# Side-chain swaps in a minibinder against a PTS subunit IIB

The surface this binder covers is a helix with exposed methionine and leucine side chains, the proline-bearing loop that follows it, and the edge of a neighbouring helix. It belongs to subunit IIB of a bacterial PTS mannose/fructose/sorbose transporter.

Target sequence: MEGITHIRIDDRLIHGQVATMWTNELGATRIMVINDEVANNDMQKSLLRMAAPPNVSTSIITRETAVKNISSGKYKGQKVFIVVKSPLDILYLLNNGLDIKEINVGNMSAKSNTEVIKTTISVTKEEKEAFKELIERGVEVTAIMTPGAPKVYLKDSL

Starting binder, 66 residues: PTAAEYFEMAVDIYQEQAGLFAEMVRSDPGSLAQGRRILRRLQRIFRSLLRRVRARGEREARRAAQ

A model of the two together, with the target as the first chain:
Amino acid sequence: MEGITHIRIDDRLIHGQVATMWTNELGATRIMVINDEVANNDMQKSLLRMAAPPNVSTSIITRETAVKNISSGKYKGQKVFIVVKSPLDILYLLNNGLDIKEINVGNMSAKSNTEVIKTTISVTKEEKEAFKELIERGVEVTAIMTPGAPKVYLKDSL
Amino acid sequence: PTAAEYFEMAVDIYQEQAGLFAEMVRSDPGSLAQGRRILRRLQRIFRSLLRRVRARGEREARRAAQ
Repeated sequence: MEGITHIRIDDRLIHGQVATMWTNELGATRIMVINDEVANNDMQKSLLRMAAPPNVSTSIITRETAVKNISSGKYKGQKVFIVVKSPLDILYLLNNGLDIKEINVGNMSAKSNTEVIKTTISVTKEEKEAFKELIERGVEVTAIMTPGAPKVYLKDSL
Repeated sequence: PTAAEYFEMAVDIYQEQAGLFAEMVRSDPGSLAQGRRILRRLQRIFRSLLRRVRARGEREARRAAQ
């Protein structure tokens, strides 16, 4: 995938100092939020553009648009930091022909139908199975909240 | 989310970003001109967002009056 440097799961998408630290560490020129609901909600898009670090381009697009744009090589020569809310979105991208080798898991908040598998990482049954499938397909799944934190593999918590 | 909830989210993000700008200038006073440009961009986005929040609040009020 030309131009894609990092893929992160974070259920708040772009937030606070965490987004700034990862953007600076990666040298990212673009943050790409892939989420169908957000891409069609002008107010949520504006909130995310306000939250984005300065001097970094933002793309807030659907999963279908992301597959088309990445597959066509549109981001060749860029440094794109992808953020999604769920491993289900990663499976969608894989199933539609994107060659994803590794992802990083940030925050996934507890909800009424979730199980805590690691500090700050709570998953539904469907999300847990999605992580297992990603690992079975050879995707490296790390759990690194901030740059410089110890490298932890999510497979050890499933 | 309601218009009130969107307003709170927008204010929270604005305050966080303004704080990051203030810290940038405090740490490097030579960055003031860049910081002013960032703040103007932030204010422009915020104003546009608040216009949409107001429109949503008016729609909510019309539905409640029916």

Two binder helices lie against target M43, L47, M50 and A51, and helix 2 also reaches target P54 in the loop. Each candidate makes one swap in the template, the best design so far, and is compared with it. All structures and effects here are computed predictions, untested by experiment.

## 1. R41W

Binder R41, on helix 2, only grazes target R49. Swapping it for tryptophan is expected to hurt badly. The candidate has no reliable bound arrangement, so the template stays. So faint a contact does not explain the loss, though a rigid ring may fit poorly where a flexible, charged chain sat.

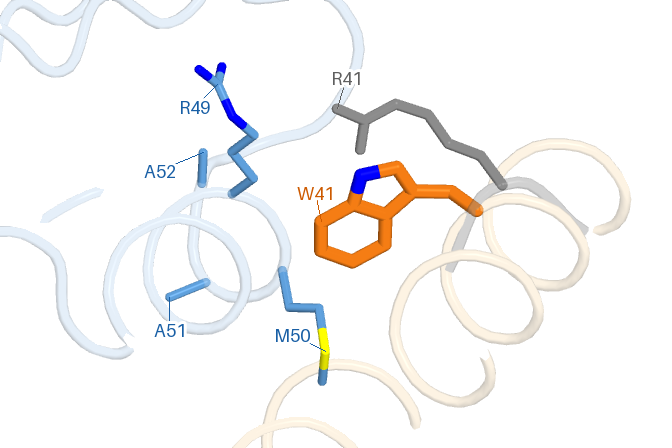
R41W laid onto the template's pose, with the old side chain gray, the new one orange, and target R49, M50, A51 and A52 blue. The close-ups each come from a single predicted structure, whose polar contacts are dashed; some don't hold up in repeat predictions, and the text doesn't count them.

## 2. A10W

On helix 1, binder A10 sits just within reach of target L47 and M50. Tryptophan here is expected to hurt severely, and the binder can no longer be placed with confidence. There is probably too little room between the helix and the target for a large ring.

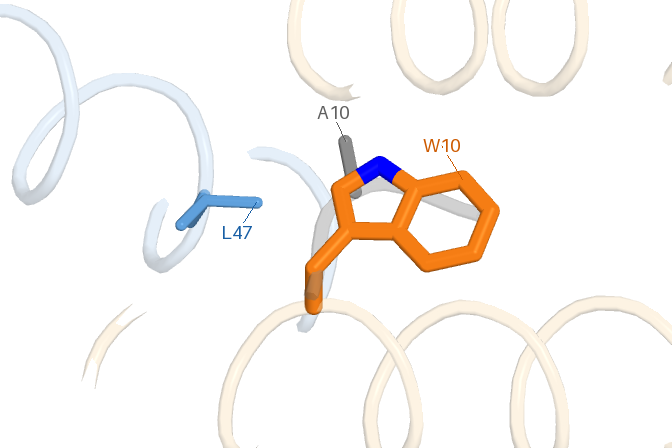
A10W beside target L47.

## 3. V53F

This swap puts phenylalanine in place of binder V53, which brushes target M43 from helix 2. It is expected to hurt. No dependable complex emerges, so crowding near the methionine is only a guess at the cause.

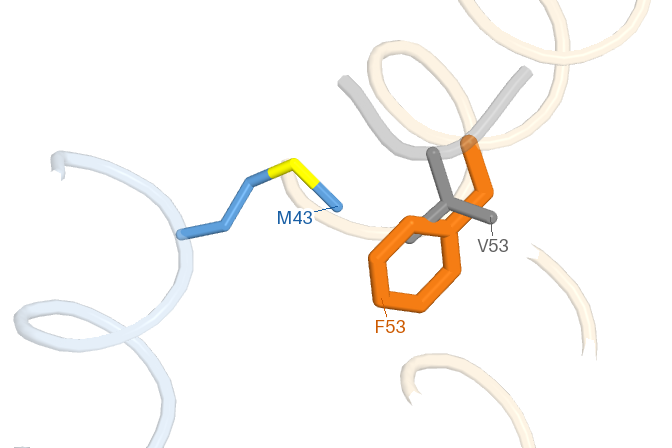
V53F beside target M43.

## 4. I45Q

Binder I45, on helix 2, rests against target M50. Glutamine is expected to help, and this candidate becomes the template.

Q45 keeps the methionine contact and adds a hydrogen bond to the backbone of target R49. Binder Q17 shifts its hydrogen bonding from the backbone of target A51 to that of M50 and A52, binder L49 trades target S46 for M50, and binder R52 leaves target D42. Glutamine likely suits the site because its methylene groups can pack while its amide reaches a backbone partner, which isoleucine cannot bond to.

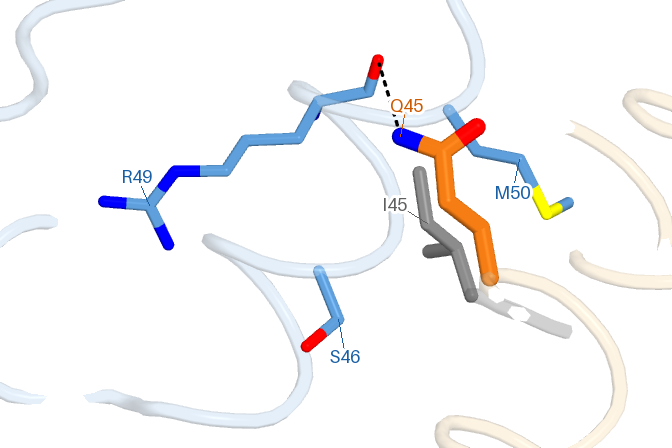
I45Q with target S46, R49 and M50.

## 5. Q45F

Phenylalanine now replaces binder Q45, which bonds to the backbone of target R49 and leans on M50. The swap is expected to hurt greatly and is dropped. With no credible pose to inspect, the likely explanation is a ring that both lacks the amide and is too broad for the space.

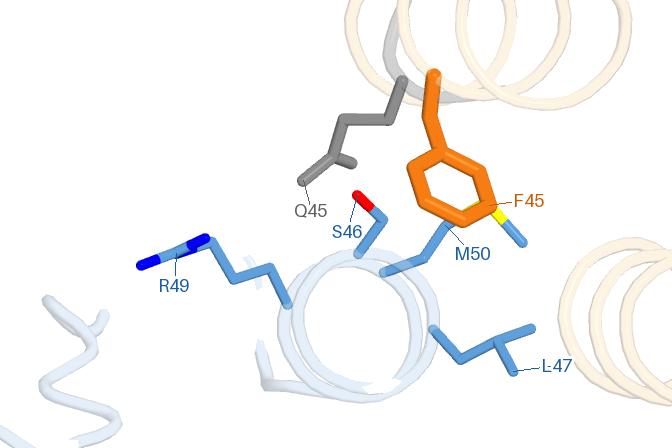
Q45F laid onto the template's pose, with target S46, L47, R49 and M50.

## 6. E16N

Binder E16, on helix 1, lies against target G16. Asparagine is expected to make little difference, so the template keeps glutamate. N16 only skims target G16 and Q17, while binder Y6 gains contact with target Q44. This edge position appears to tolerate a shorter, neutral side chain.

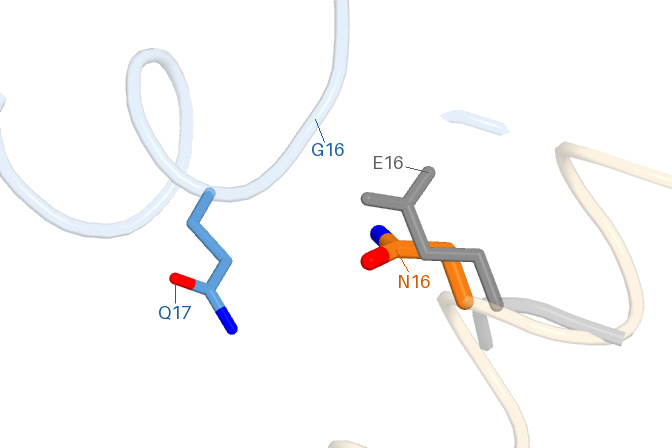
E16N near target G16 and Q17.

## 7. R56Q

Far along helix 2, binder R56 touches target M43. A change to glutamine is expected to help, and it joins I45Q in the template. Q56 still meets the methionine, and binder Y6 picks up target Q44. That gain also appears with the neutral E16N swap, so the contacts do not clearly account for the benefit.

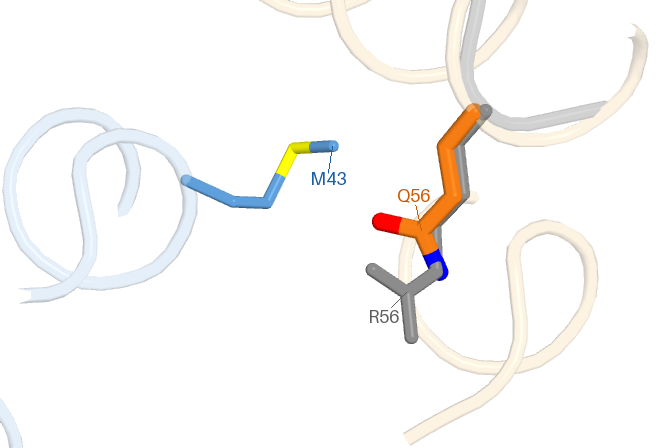
R56Q beside target M43.

## 8. Q45R

In the current template, binder Q45 sits against target M50. Arginine in its place is expected to hurt.

R45 bonds to the backbone of target R49 and lies along R49 and M50. However, binder Q17 loses its bonds to the backbone of target M50 and A52, and binder R41 leaves target P54. The longer chain may make its own contacts at the cost of shifting the rest of the binder.

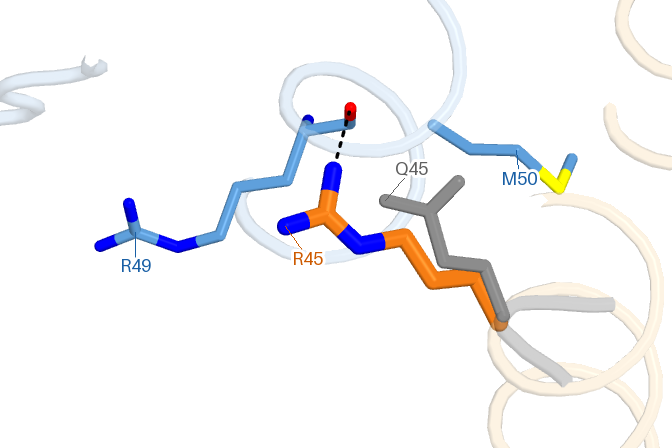
Q45R with target R49 and M50.

## 9. F46I

Binder F46 is another helix 2 residue pressed against target M50. Exchanging it for isoleucine is expected to hurt. I46 still reaches the methionine, but binder L49 no longer does, which suggests that the larger ring supports the hydrophobic cluster around it.

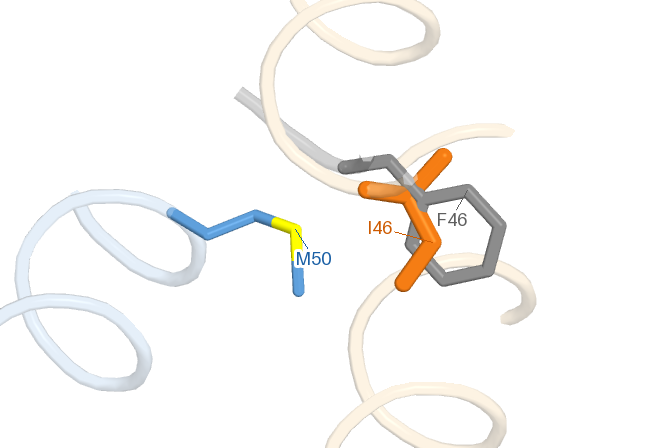
F46I beside target M50.

## 10. Q45F

Phenylalanine is tried again at binder Q45, which contacts target M50, this time in the template carrying Q56. It is expected to hurt heavily. Once more no trustworthy complex forms, pointing to a local misfit that does not depend on position 56.

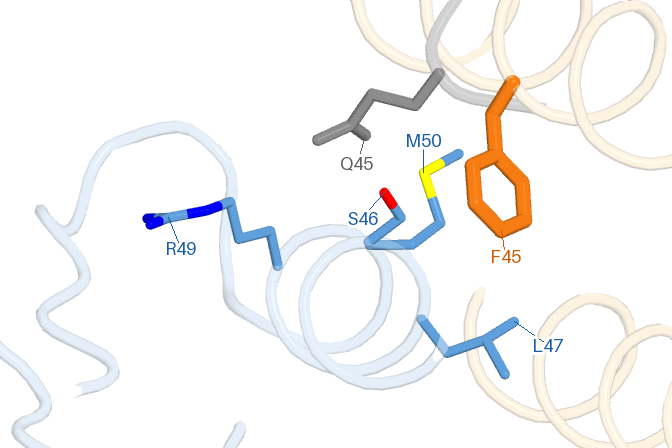
Q45F with target S46, L47, R49 and M50.

## 11. M9V

From helix 1, binder M9 reaches target L47. Shortening it to valine is expected to hurt a great deal, and the binder's placement becomes uncertain. Valine has less reach than methionine and is less favorable in a helix; either could contribute.

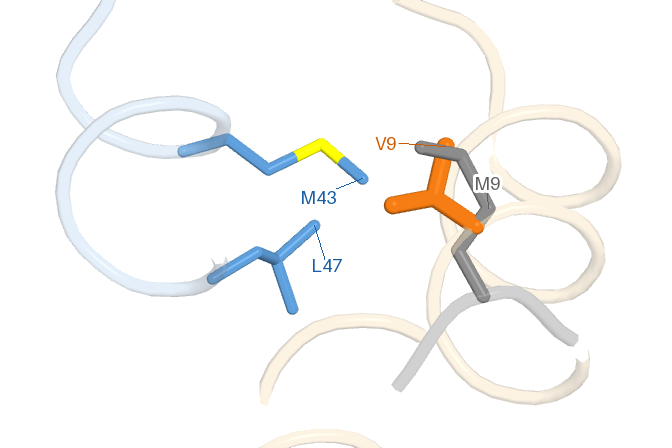
M9V with target M43 and L47.

## 12. Y6T

Binder Y6, early in helix 1, spreads over target M43, Q44 and L47. The threonine swap is expected to hurt. T6 retains only the M43 contact, presumably because a small side chain cannot span the patch that the ring covers.

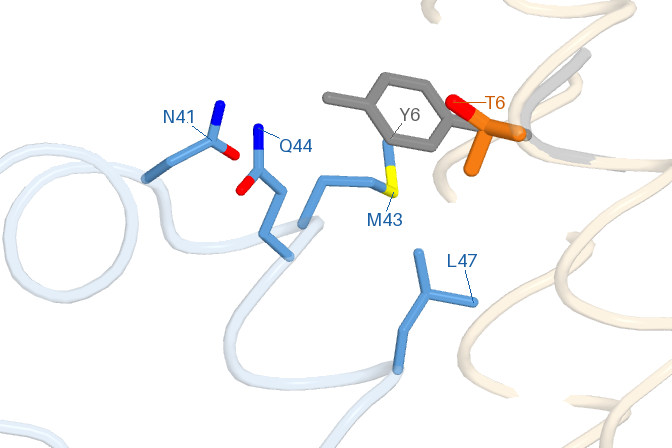
Y6T with target N41, M43, Q44 and L47.

## 13. R41F

In this template binder R41 lies against target P54. Putting phenylalanine there is expected to hurt. F41 finds no consistent contact with the target. Aromatic rings often stack well on proline, but this position seems to need arginine's length and flexibility to reach the loop.

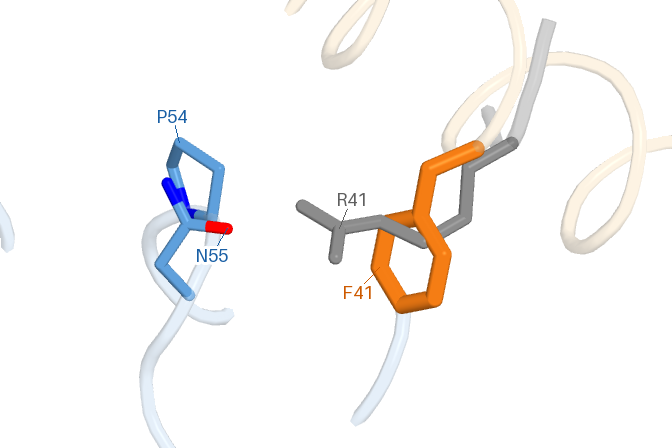
R41F near target P54 and N55.

## 14. L49W

Binder L49, on helix 2, nestles against target L47 and M50. Enlarging it to tryptophan is expected to hurt sharply. The candidate yields no convincing pose, probably because the indole overfills a central site and holds the helices off the target.

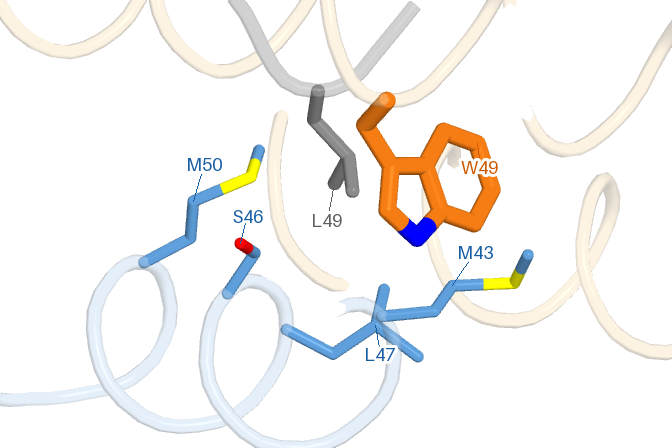
L49W with target M43, S46, L47 and M50.

## 15. L49I

The same binder leucine, touching target L47 and M50, becomes isoleucine. This is expected to help, and the template now carries I49 alongside Q45 and Q56.

I49 keeps those contacts and adds target S46. The volume is unchanged, so the benefit likely comes from branching closer to the backbone. Binder M9 loses target L47 here, a hint that the M9V penalty involves more than that contact.

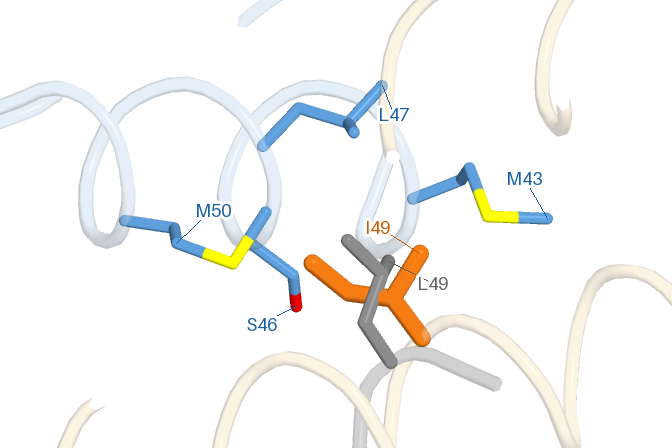
L49I with target M43, S46, L47 and M50.

## 16. A10I

Isoleucine replaces binder A10, which makes only glancing contact with target L47 and M50. The change is expected to hurt substantially.

I10 meets target L47, and so does binder M9. But binder E16 loses its bond to the backbone of target Q17, while the binder's own Q17 stops packing against target A51 and moves a backbone bond from A52 to A51. Together with A10W, this suggests that alanine's small size lets helix 1 seat closely.

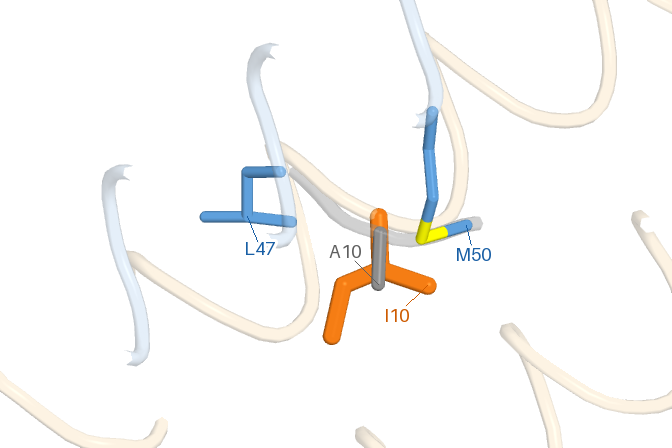
A10I with target L47 and M50.

## 17. I38Y

Binder I38, on helix 2, touches target P54. Tyrosine at this position is expected to help and is carried into the template. Y38 stays on the proline, and binder R41 gains a hydrogen bond to that residue's backbone. A flat aromatic face plausibly fits the proline ring better and settles the arginine beside it.

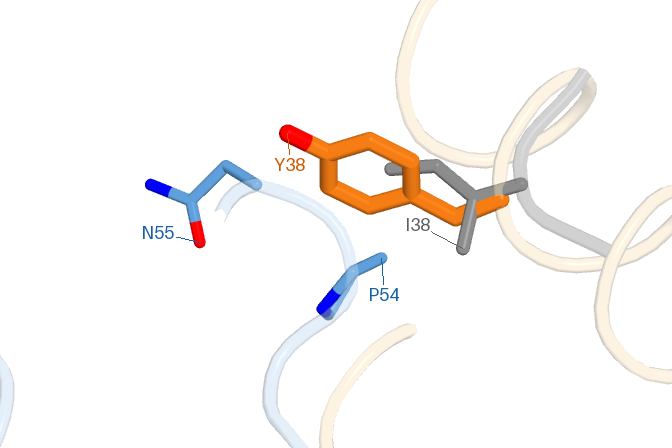
I38Y with target P54 and N55.

## 18. Q17N

Binder Q17, on helix 1, bonds to the backbone of target M50 and A52 and rests on A51. Trimming it to asparagine is expected to hurt. N17 keeps only the M50 bond, and binder F21 and R41 both lose hold of target P54. Since the amide is retained, the shorter reach is the likely cause.

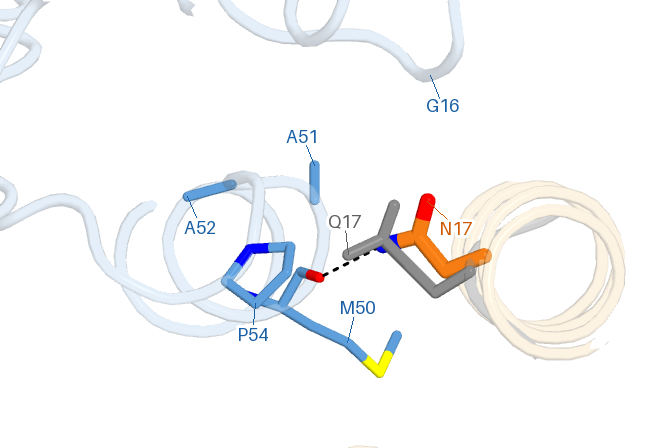
Q17N with target G16, M50, A51, A52 and P54.

## 19. R41P

Binder R41 now both packs against target P54 and bonds to its backbone. Proline is expected to hurt severely, and the template is unchanged.

P41 makes no lasting target contact. Binder Y38 gains packing and a hydrogen bond with target N55, and binder M9 regains target L47, but these do not compensate. Like the aromatic swaps here, proline removes the long polar chain, and it probably also distorts helix 2.

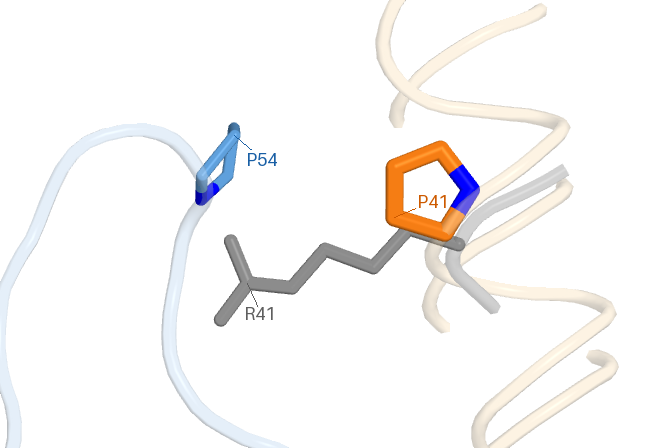
R41P beside target P54.

## The resulting design

The best design combines I38Y, I45Q, L49I and R56Q. It is predicted to be far better than the start, with a confidently modelled interface.

Final binder: PTAAEYFEMAVDIYQEQAGLFAEMVRSDPGSLAQGRRYLRRLQRQFRSILRRVRAQGEREARRAAQ

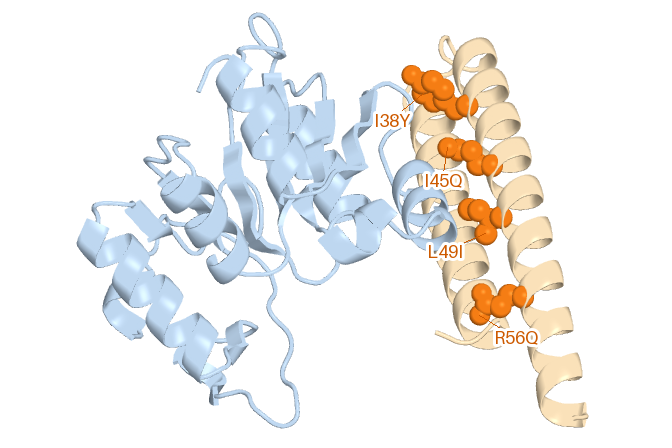
The whole final complex, with the target pale blue, the binder pale orange and side chains that differ from the start as orange spheres.

## What this target wants from a binder

The predictions favor a closely fitted hydrophobic centre over target L47 and M50, supplied by binder I13, L42, F46 and I49. Position 46 does better with phenylalanine than isoleucine, and position 49 with isoleucine than leucine. Toward target M43, the broad ring of binder Y6 is preferred, with R52 and V53 also in contact. Methionine at binder position 9 and glutamine at 56 are favored too, although neither holds a steady contact in the final complex.

Around that centre, the models favor polar side chains of the length needed to reach the target's backbone: binder Q45 to target R49, binder Q17 to target M50 and A52, and binder R41 to target P54. That proline also takes aromatic packing from binder F21 and Y38.

The predictions argue against added bulk at binder position 10, aromatic rings at 41, 45, 49 and 53, arginine at 45, shorter side chains at 6, 9 and 17, and proline at 41. A new local contact can accompany a worse design when hydrogen bonds to the target's backbone are lost elsewhere.